# Designing a minibinder for a Microbacterium Knr4/Smi1-like protein

The target is a Knr4/Smi1-like domain-containing protein from an unclassified Microbacterium.

Target sequence: MDDLIVAIQSLARSGEAKVGSGVSEQEIGEAEALLGSFPPDFRVYLRTFGWMSIGSEEFFGLGPDVQHPSMLITNATLHERADGGLPSDMITFLNNGAGDLACFRGRPDTDDGGTVYWFLHETRELEATGQTFTEFVREIIDWVLDESNS

Starting binder sequence: SKLDEIMSEQLKVAARIKGNENIIELLGLQVSAWSDYEENPSEERFEGIKEAAAKLADAVKELAEETGDEELFKFEELLAELAESSEEEAQ

Predicted complex (target, then binder):
Amino acid sequence: MDDLIVAIQSLARSGEAKVGSGVSEQEIGEAEALLGSFPPDFRVYLRTFGWMSIGSEEFFGLGPDVQHPSMLITNATLHERADGGLPSDMITFLNNGAGDLACFRGRPDTDDGGTVYWFLHETRELEATGQTFTEFVREIIDWVLDESNS
Amino acid sequence: SKLDEIMSEQLKVAARIKGNENIIELLGLQVSAWSDYEENPSEERFEGIKEAAAKLADAVKELAEETGDEELFKFEELLAELAESSEEEAQ
């Protein structure tokens, strides 16, 4: 996770990412009261940045400086559970622009705790990525860096 | 705005409504109604916001009365004000 934070900060300095100011444990706990428990690496992201965008990928998050209320993870997750068919035990942190949702279970103490899934809007099925949030974000960073070198 | 106030108060009451599946579902419907309005503003979609706010207010009021919790009464009051507001007032 520390290497990921350094990479994101470097992208923010170059203008290839945007980040928030991070949020308190209390604010994270308030969101968890509504949504379920966040994985440990996701909590570090919220503490460190609160919200972010990397290239064209916009992550849901927390903080008074989020760019739009629809990017609050509480709003996004509650909306998709109510109207999008997202299972009530899933928390979404990113929409891919086509309506598919990157998400994880709100119970990170299970065998698949911290695993990222795609919730596919057309079929309303979950597809496991086999990645943690950290690995998911690393892949986005690698793609952004590779495209910059092309 | 009245929506900004509701979003702030929602987080303050989160611990008080934790595990209340009905209220959490109604919160989601309120967010959905707001999202529909923001995408394509109309009088009809604003009425949808007011209807969702009224239903959520009723459920929050019931919990506030059962618990005596002042923050829940405050949240109910904000929702009730939104449910009675004009589109202009809610901005």
């Amino acid at each position: 996770m520390d290497d990921l934070i350094v990479a994101i900060q470097s992208l923010a300095r170059s203008g290839e990412a945007k980040v928030g100011s991070g949020v308190s444990e209390q604010e994270i706990g308030e969101a968890e009261a509504l949504l379920g428990s966040f994985p440990p690496d996701f909590r570090v992201y919220l503490r460190t940045f609160g919200w972010m965008s990397i290239g064209s990928e916009e992550f849901f998050g927390l903080g008074p400086d989020v760019q739009h209320p629809s990017m609050l993870i509480t709003n996004a997750t509650l909306h998709e559970r109510a109207d999008g068919g997202l299972p009530s035990d899933m928390i979404t942190f990113l929409n891919n622009g086509a309506g598919d949702l990157a998400c994880f279970r709100g119970r990170p103490d299970t065998d698949d705790g911290g695993t990222v899934y795609w919730f596919l809007h057309e079929t309303r099925e979950l597809e496991a990525t086999g990645q943690t949030f950290t690995e998911f974000v690393r892949e986005i960073i690698d793609w952004v860096l590779d495209e910059s070198n092309s | 705005s009245k929506l900004d106030e509701i979003m702030s108060e929602q987080l303050k009451v989160a611990a008080r409504i934790k595990g209340n599946e009905n209220i959490i579902e109604l919160l989601g419907l309120q967010v959905s109604a707001w999202s529909d309005y923001e995408e394509n503003p109309s009088e009809e979609r604003f009425e949808g916001i007011k209807e969702a706010a009224a239903k959520l207010a009723d459920a929050v009021k019931e919990l506030a009365e059962e618990t005596g919790d002042e923050e829940l009464f405050k949240f109910e009051e904000l929702l009730a004000e939104l449910a009675e507001s004009s589109e202009e007032e809610a901005q």

All structures and binding outcomes described here are computational predictions, and none has been measured.

## The binder's first helix and the adjoining loop

Met7, in the binder's first helix, only grazes the target's Asn75. What does Met7→Phe do?

Result: It outperforms the starting design in silico by a wide margin and becomes the parent sequence, the design on which further steps build. Phe7 rests against the target's Pro69 and Asn75, and the binder's Ser32 gains contact with the target's Asp83. A flat, rigid ring probably covers the proline and the neighboring amide better than a flexible methionine does.

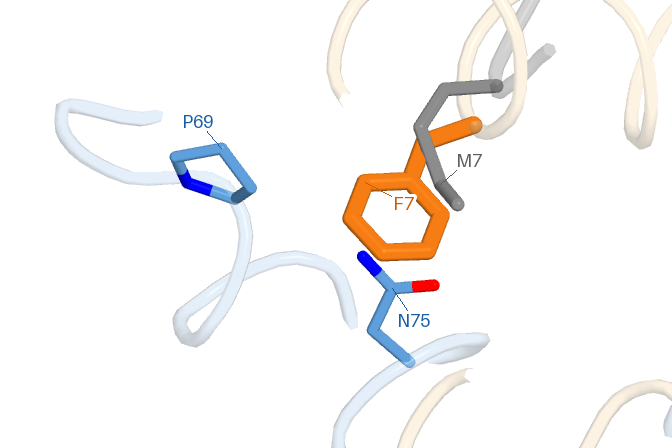
Met7→Phe beside the target's Pro69 and Asn75, with the old side chain in gray, the new one in orange and target residues in blue. Here and below, any dashes link polar atoms that lie close in one sampled model; the text follows the consensus of the predictions, so the two can differ.

The binder's Lys18 lies in a loop, against the target's Ala33. How does Lys18→Tyr fare?

Result: It ranks far worse than the parent sequence and is dropped. The prediction no longer places the binder reliably, so there are no new contacts to read. One possibility is that a stiff ring cannot settle where lysine's slender chain lies.

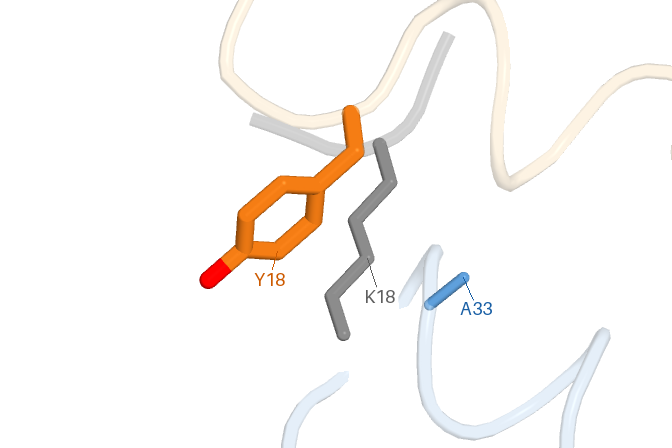
Lys18→Tyr near the target's Ala33.

Ala14, in the binder's first helix, nestles against the target's Glu30 and Leu34. What follows from Ala14→Met?

Result: This replacement is predicted to be severely damaging, and Ala14 stays. No trustworthy bound arrangement emerges. Since even a methyl group reaches the target here, a long side chain would plausibly hold the two surfaces apart.

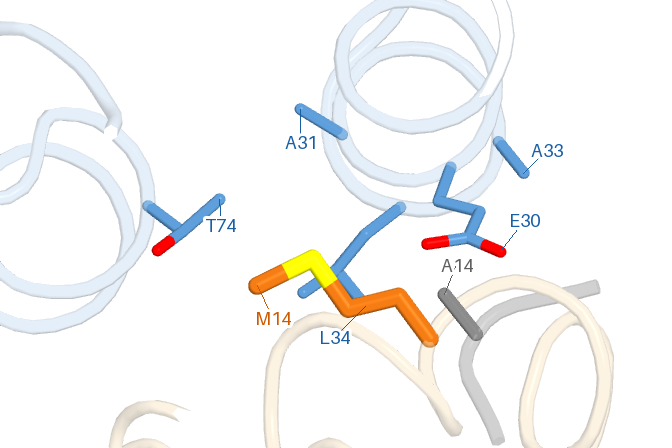
Ala14→Met with the target's Glu30, Ala31, Ala33, Leu34 and Thr74.

## The surface around the target's Pro69, Thr74 and Asn75

In the binder's second helix, Val31 meets the target's Asn75 and His79. What is the effect of Val31→Leu?

Result: The variant comes out far behind in the prediction and is set aside. Leu31 keeps both partners and also reaches the target's Leu78, so the contacts alone do not explain the decline. The longer side chain may disturb a fit that suits compact valine.

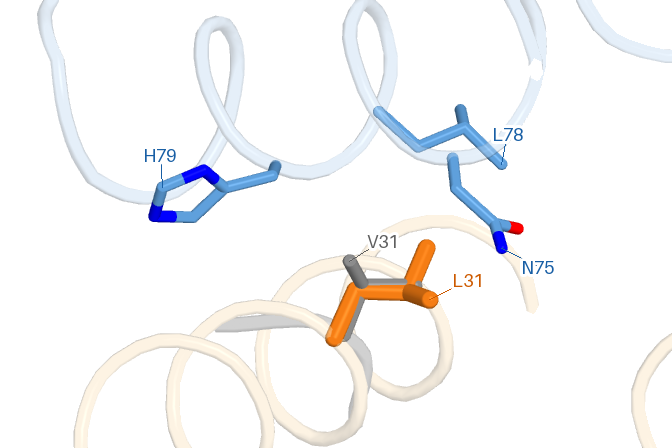
Val31→Leu with the target's Asn75, Leu78 and His79.

Leu11, in the binder's first helix, lightly brushes the target's Glu27, Glu30, Ala31, Leu34 and Thr74. How does Leu11→Met compare?

Result: It is predicted to be tolerated, with no clear gain, so the parent sequence keeps leucine. Met11 sits more firmly against the target's Glu30, Ala31 and Thr74. The two side chains are nonpolar and similar in volume, which may make them nearly interchangeable here.

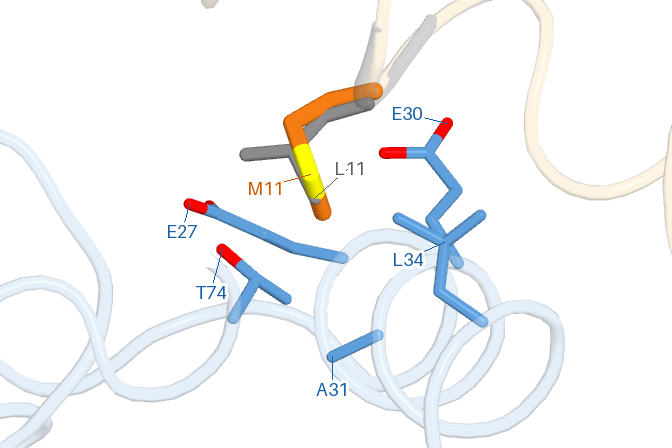
Leu11→Met among the target's Glu27, Glu30, Ala31, Leu34 and Thr74.

The binder's Phe7 lies against the target's Pro69 and Asn75. What happens with Phe7→Trp?

Result: It underperforms heavily in silico, and phenylalanine is retained. Trp7 still meets Pro69 but loses Asn75, while the binder's Trp34 comes away from the target's His68 and Ser70. The larger ring system seems to shift the binder on this surface, suggesting that aromatic character alone is not enough.

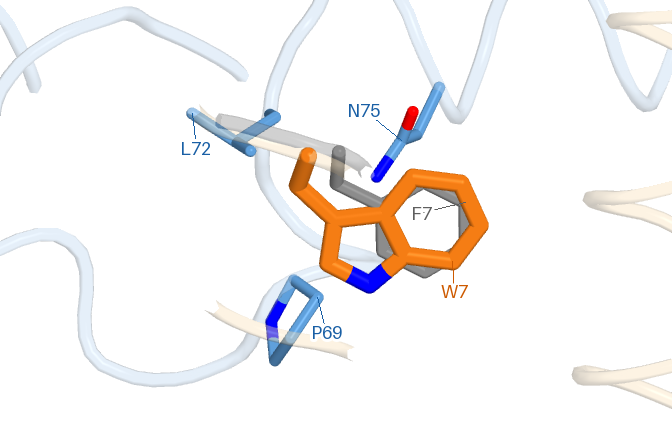
Phe7→Trp with the target's Pro69, Leu72 and Asn75.

## The second helix beside the target's His79

Ser35, in the binder's second helix, makes only faint contact with the target's His79. What does Ser35→Met bring?

Result: The replacement is expected to enhance affinity and joins the parent sequence. Met35 lies against both Ser70 and His79 of the target. Its long, flexible side chain probably fills space that serine leaves open, and a sulfur-containing chain can sit favorably beside a histidine ring.

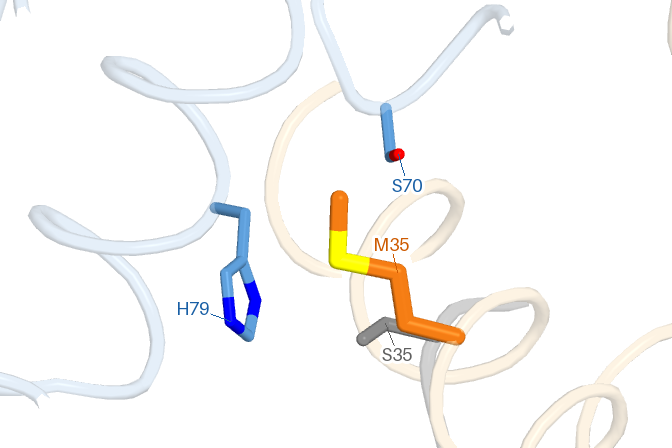
Ser35→Met beside the target's Ser70 and His79.

The binder's Ser32 forms a hydrogen bond with the target's His79 and touches its Asp83. How does Ser32→Thr turn out?

Result: It comes out ahead in the prediction and is carried forward alongside Phe7 and Met35. Thr32 preserves the hydrogen bond and the Asp83 contact, and now also presses against His79. Threonine retains serine's hydroxyl and adds a methyl group, which likely tightens the fit without sacrificing the polar interaction.

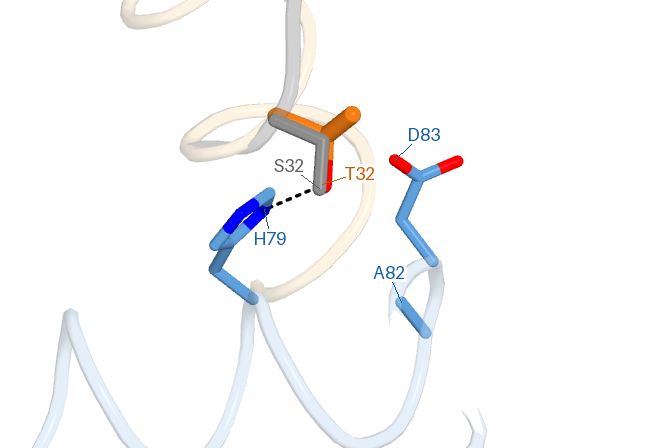
Ser32→Thr with the target's His79, Ala82 and Asp83.

## The first helix facing the target's Glu30 and Asn75

With the binder's Phe7 still touching the target's Pro69 and Asn75, what comes of Phe7→Gly?

Result: A steep reduction in affinity is expected, and the replacement is discarded. Gly7 has no lasting contact with the target. The binder's Gln10 loses its hydrogen bond to the target's Asn75, and the binder's Leu27 and Val31 part from the target's Leu78 and His79, respectively, although Met35 now reaches Asn75. The ring appears to help seat both helices, and glycine may also weaken the helix it occupies.

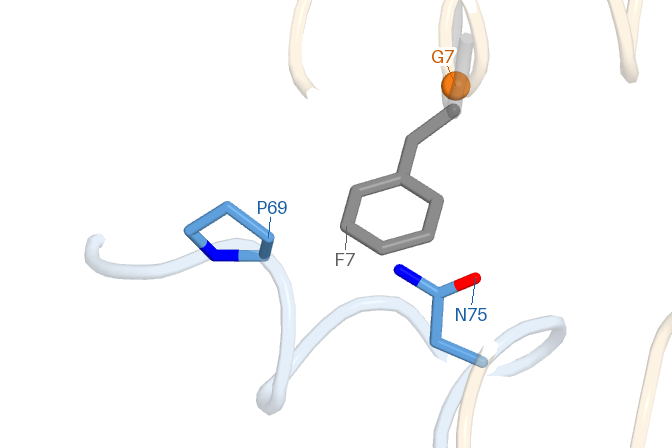
Phe7→Gly near the target's Pro69 and Asn75.

In the current parent sequence, Leu11 rests against the target's Glu30. What does Leu11→His do?

Result: This variant ranks much worse, so leucine remains. His11 contacts the target's Thr74 instead. The binder's Phe7 loses its snug fit with the target's Pro69 and Asn75, and Gln10 loses its hydrogen bond. New links to Asn75, a backbone hydrogen bond from Phe7 and a contact from the binder's Met35, do not compensate. Given that methionine is tolerated, the site probably prefers a pliable nonpolar chain to a polar ring.

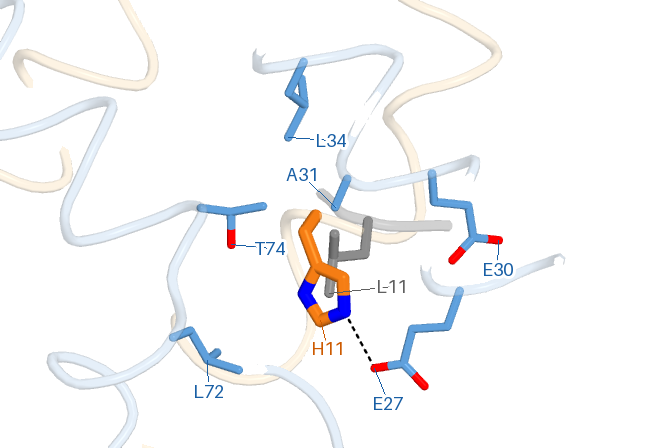
Leu11→His among the target's Glu27, Glu30, Ala31, Leu34, Leu72 and Thr74.

## The second helix along the target's Leu78

Leu27, in the binder's second helix, leans on the target's Leu78. What is the outcome of Leu27→Trp?

Result: The prediction puts it far behind the parent sequence, and it is not adopted. Trp27 touches the target's Leu34 as well as Leu78, so lost contact is not the explanation. Tryptophan suits leucine neighbors chemically, but its bulk may be hard to accommodate here.

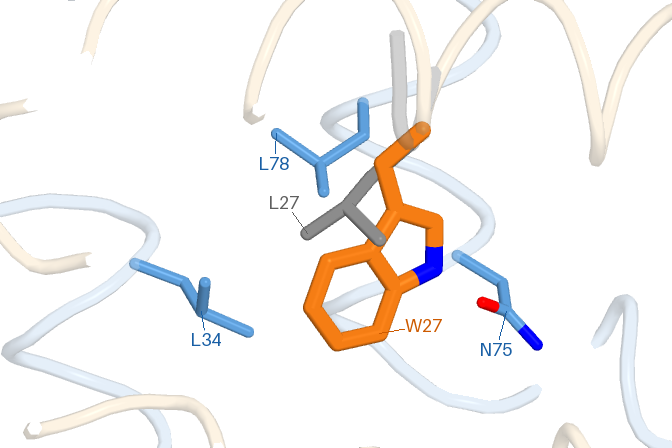
Leu27→Trp with the target's Leu34, Asn75 and Leu78.

The neighboring binder residue, Gly28, just skims the target's Leu78, His79 and Ala82. How does Gly28→Arg perform?

Result: It is predicted to be strongly damaging, and glycine is kept. Arg28 contacts the target's Leu78, Arg81 and Ala82, bringing its positive charge close to that of Arg81. The binder's Asp36 also approaches the like-charged Asp83 of the target. The binder's Leu29 loses the target's Ala82, while Met35 picks up Asn75. Repulsion and crowding are both plausible causes, and this step cannot separate them.

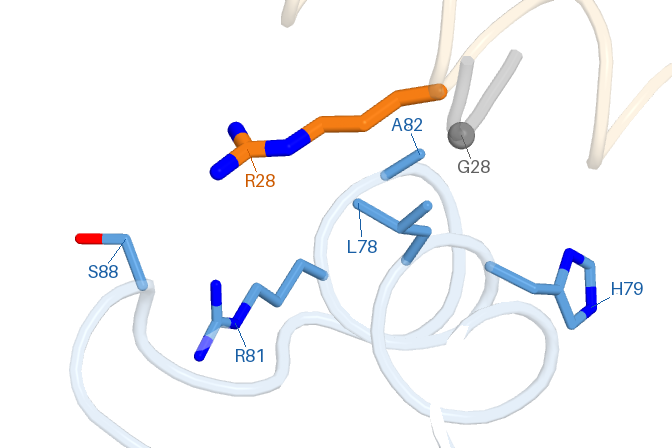
Gly28→Arg with the target's Leu78, His79, Arg81, Ala82 and Ser88.

## The patch at the target's Pro69

Trp34, in the binder's second helix, spreads across the target's His68, Pro69 and Ser70. What happens with Trp34→Ala?

Result: The variant ranks about level with the parent sequence, which is left unchanged. Ala34 makes no steady contact with the target, so the tryptophan's contacts apparently contribute little to predicted binding. A large side chain can touch a surface without anchoring the complex.

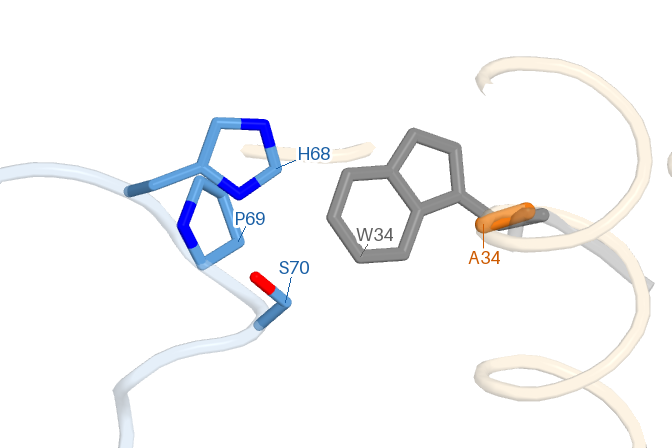
Trp34→Ala beside the target's His68, Pro69 and Ser70.

The ring of the binder's Phe7 covers the target's Pro69 and Asn75. What does Phe7→Leu make of this site?

Result: It underperforms in silico and is not kept. Leu7 only brushes those residues. The binder's Leu11, Leu27 and Val31 lose contact with the target's Glu30, Leu78 and His79, respectively, while Met35 gains Asn75. Leucine is hydrophobic but probably lacks the reach and flat face needed to fill the site.

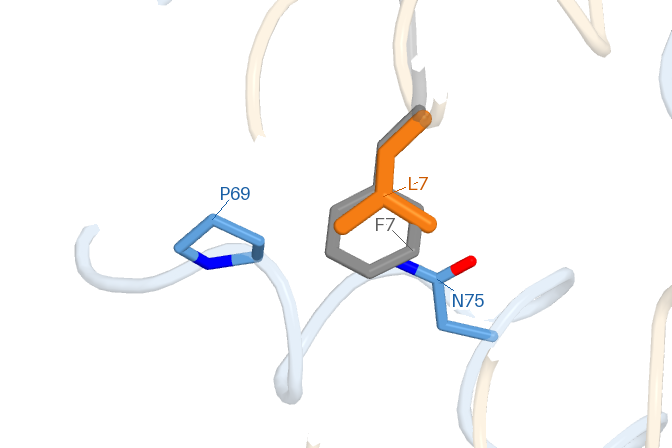
Phe7→Leu with the target's Pro69 and Asn75.

## Contacts near the target's Ala33, Leu34 and Asn75

Ile24, in the binder's second helix, has only glancing contact with the target's Leu34 and Leu78. How does Ile24→Thr fare?

Result: The replacement is predicted to be neutral, and isoleucine stays. Thr24 still grazes Leu78 but no longer Leu34. With so little contact to begin with, a smaller, more polar side chain presumably gives up little.

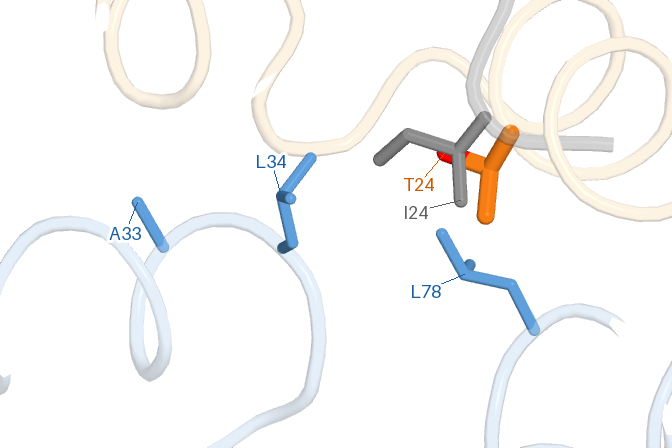
Ile24→Thr near the target's Ala33, Leu34 and Leu78.

Phe7 contacts the target's Pro69 and Asn75 in a binder that now carries Thr32 and Met35. What does Phe7→Met, a return to the starting residue, do in this setting?

Result: The reversal is expected to reduce affinity, so Phe7 is retained. Met7 is again in only slight contact with Asn75. The binder's Val31 loses the target's His79, and Met35 gains Asn75. The replacements in the second helix apparently do not make the ring dispensable.

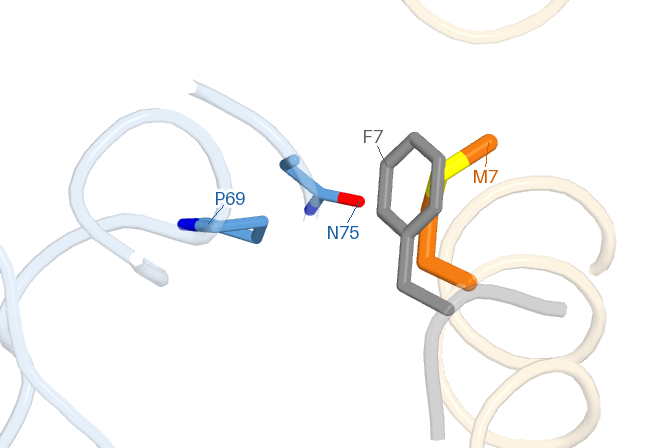
Phe7→Met with the target's Pro69 and Asn75.

Ala15, in the binder's first helix, sits at the edge of contact with the target's Ala33. What is the effect of Ala15→Glu?

Result: It performs much like the parent sequence in silico and is not taken up. Glu15 makes fuller contact with Ala33, with no evident benefit. The position may be exposed enough for the charged group to remain in water.

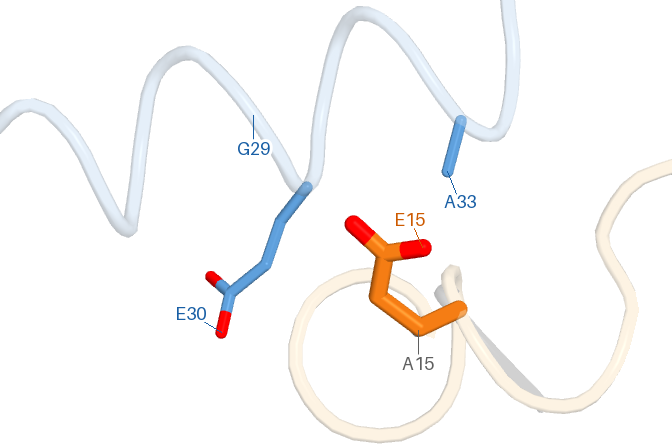
Ala15→Glu near the target's Gly29, Glu30 and Ala33.

## What the target asks of a binder

The best design overall carries Met7→Phe, Ser32→Thr and Ser35→Met. It ranks far better than the starting design, and its interface is predicted with confidence.

Final binder sequence: SKLDEIFSEQLKVAARIKGNENIIELLGLQVTAWMDYEENPSEERFEGIKEAAAKLADAVKELAEETGDEELFKFEELLAELAESSEEEAQ

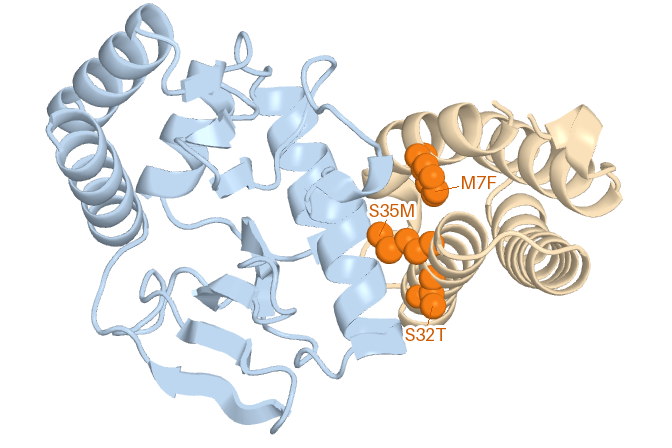
The whole final complex, with the target in pale blue, the binder in pale orange and the side chains that differ from the start as orange spheres.

The predictions favor phenylalanine at binder position 7, against the target's Pro69 and Asn75. Leucine and methionine rank worse there, and glycine and tryptophan far worse, so size and shape both seem to matter. Around the target's His79, they favor threonine at binder position 32, for a hydrogen bond with a close fit, and methionine at 35, which also reaches the target's Ser70.

Elsewhere on the binder, the predictions favor a nonpolar chain such as leucine or methionine at 11, along with the existing Ala14, Lys18, Leu27, Gly28 and Val31. The binder's Gln10 hydrogen-bonds to the target's Asn75, and its Ile17 and Leu29 touch the target's Leu34 and Ala82, respectively, but these positions are untested. Binder positions 15, 24 and 34 each tolerate the replacement tried.

The predictions argue against histidine at binder position 11, against the bulkier residues tried at 14, 18, 27 and 31, and against arginine at 28, close to the target's Arg81. Extra contact alone is a poor guide on this target: the favored replacements improve the local fit while preserving the interactions around them.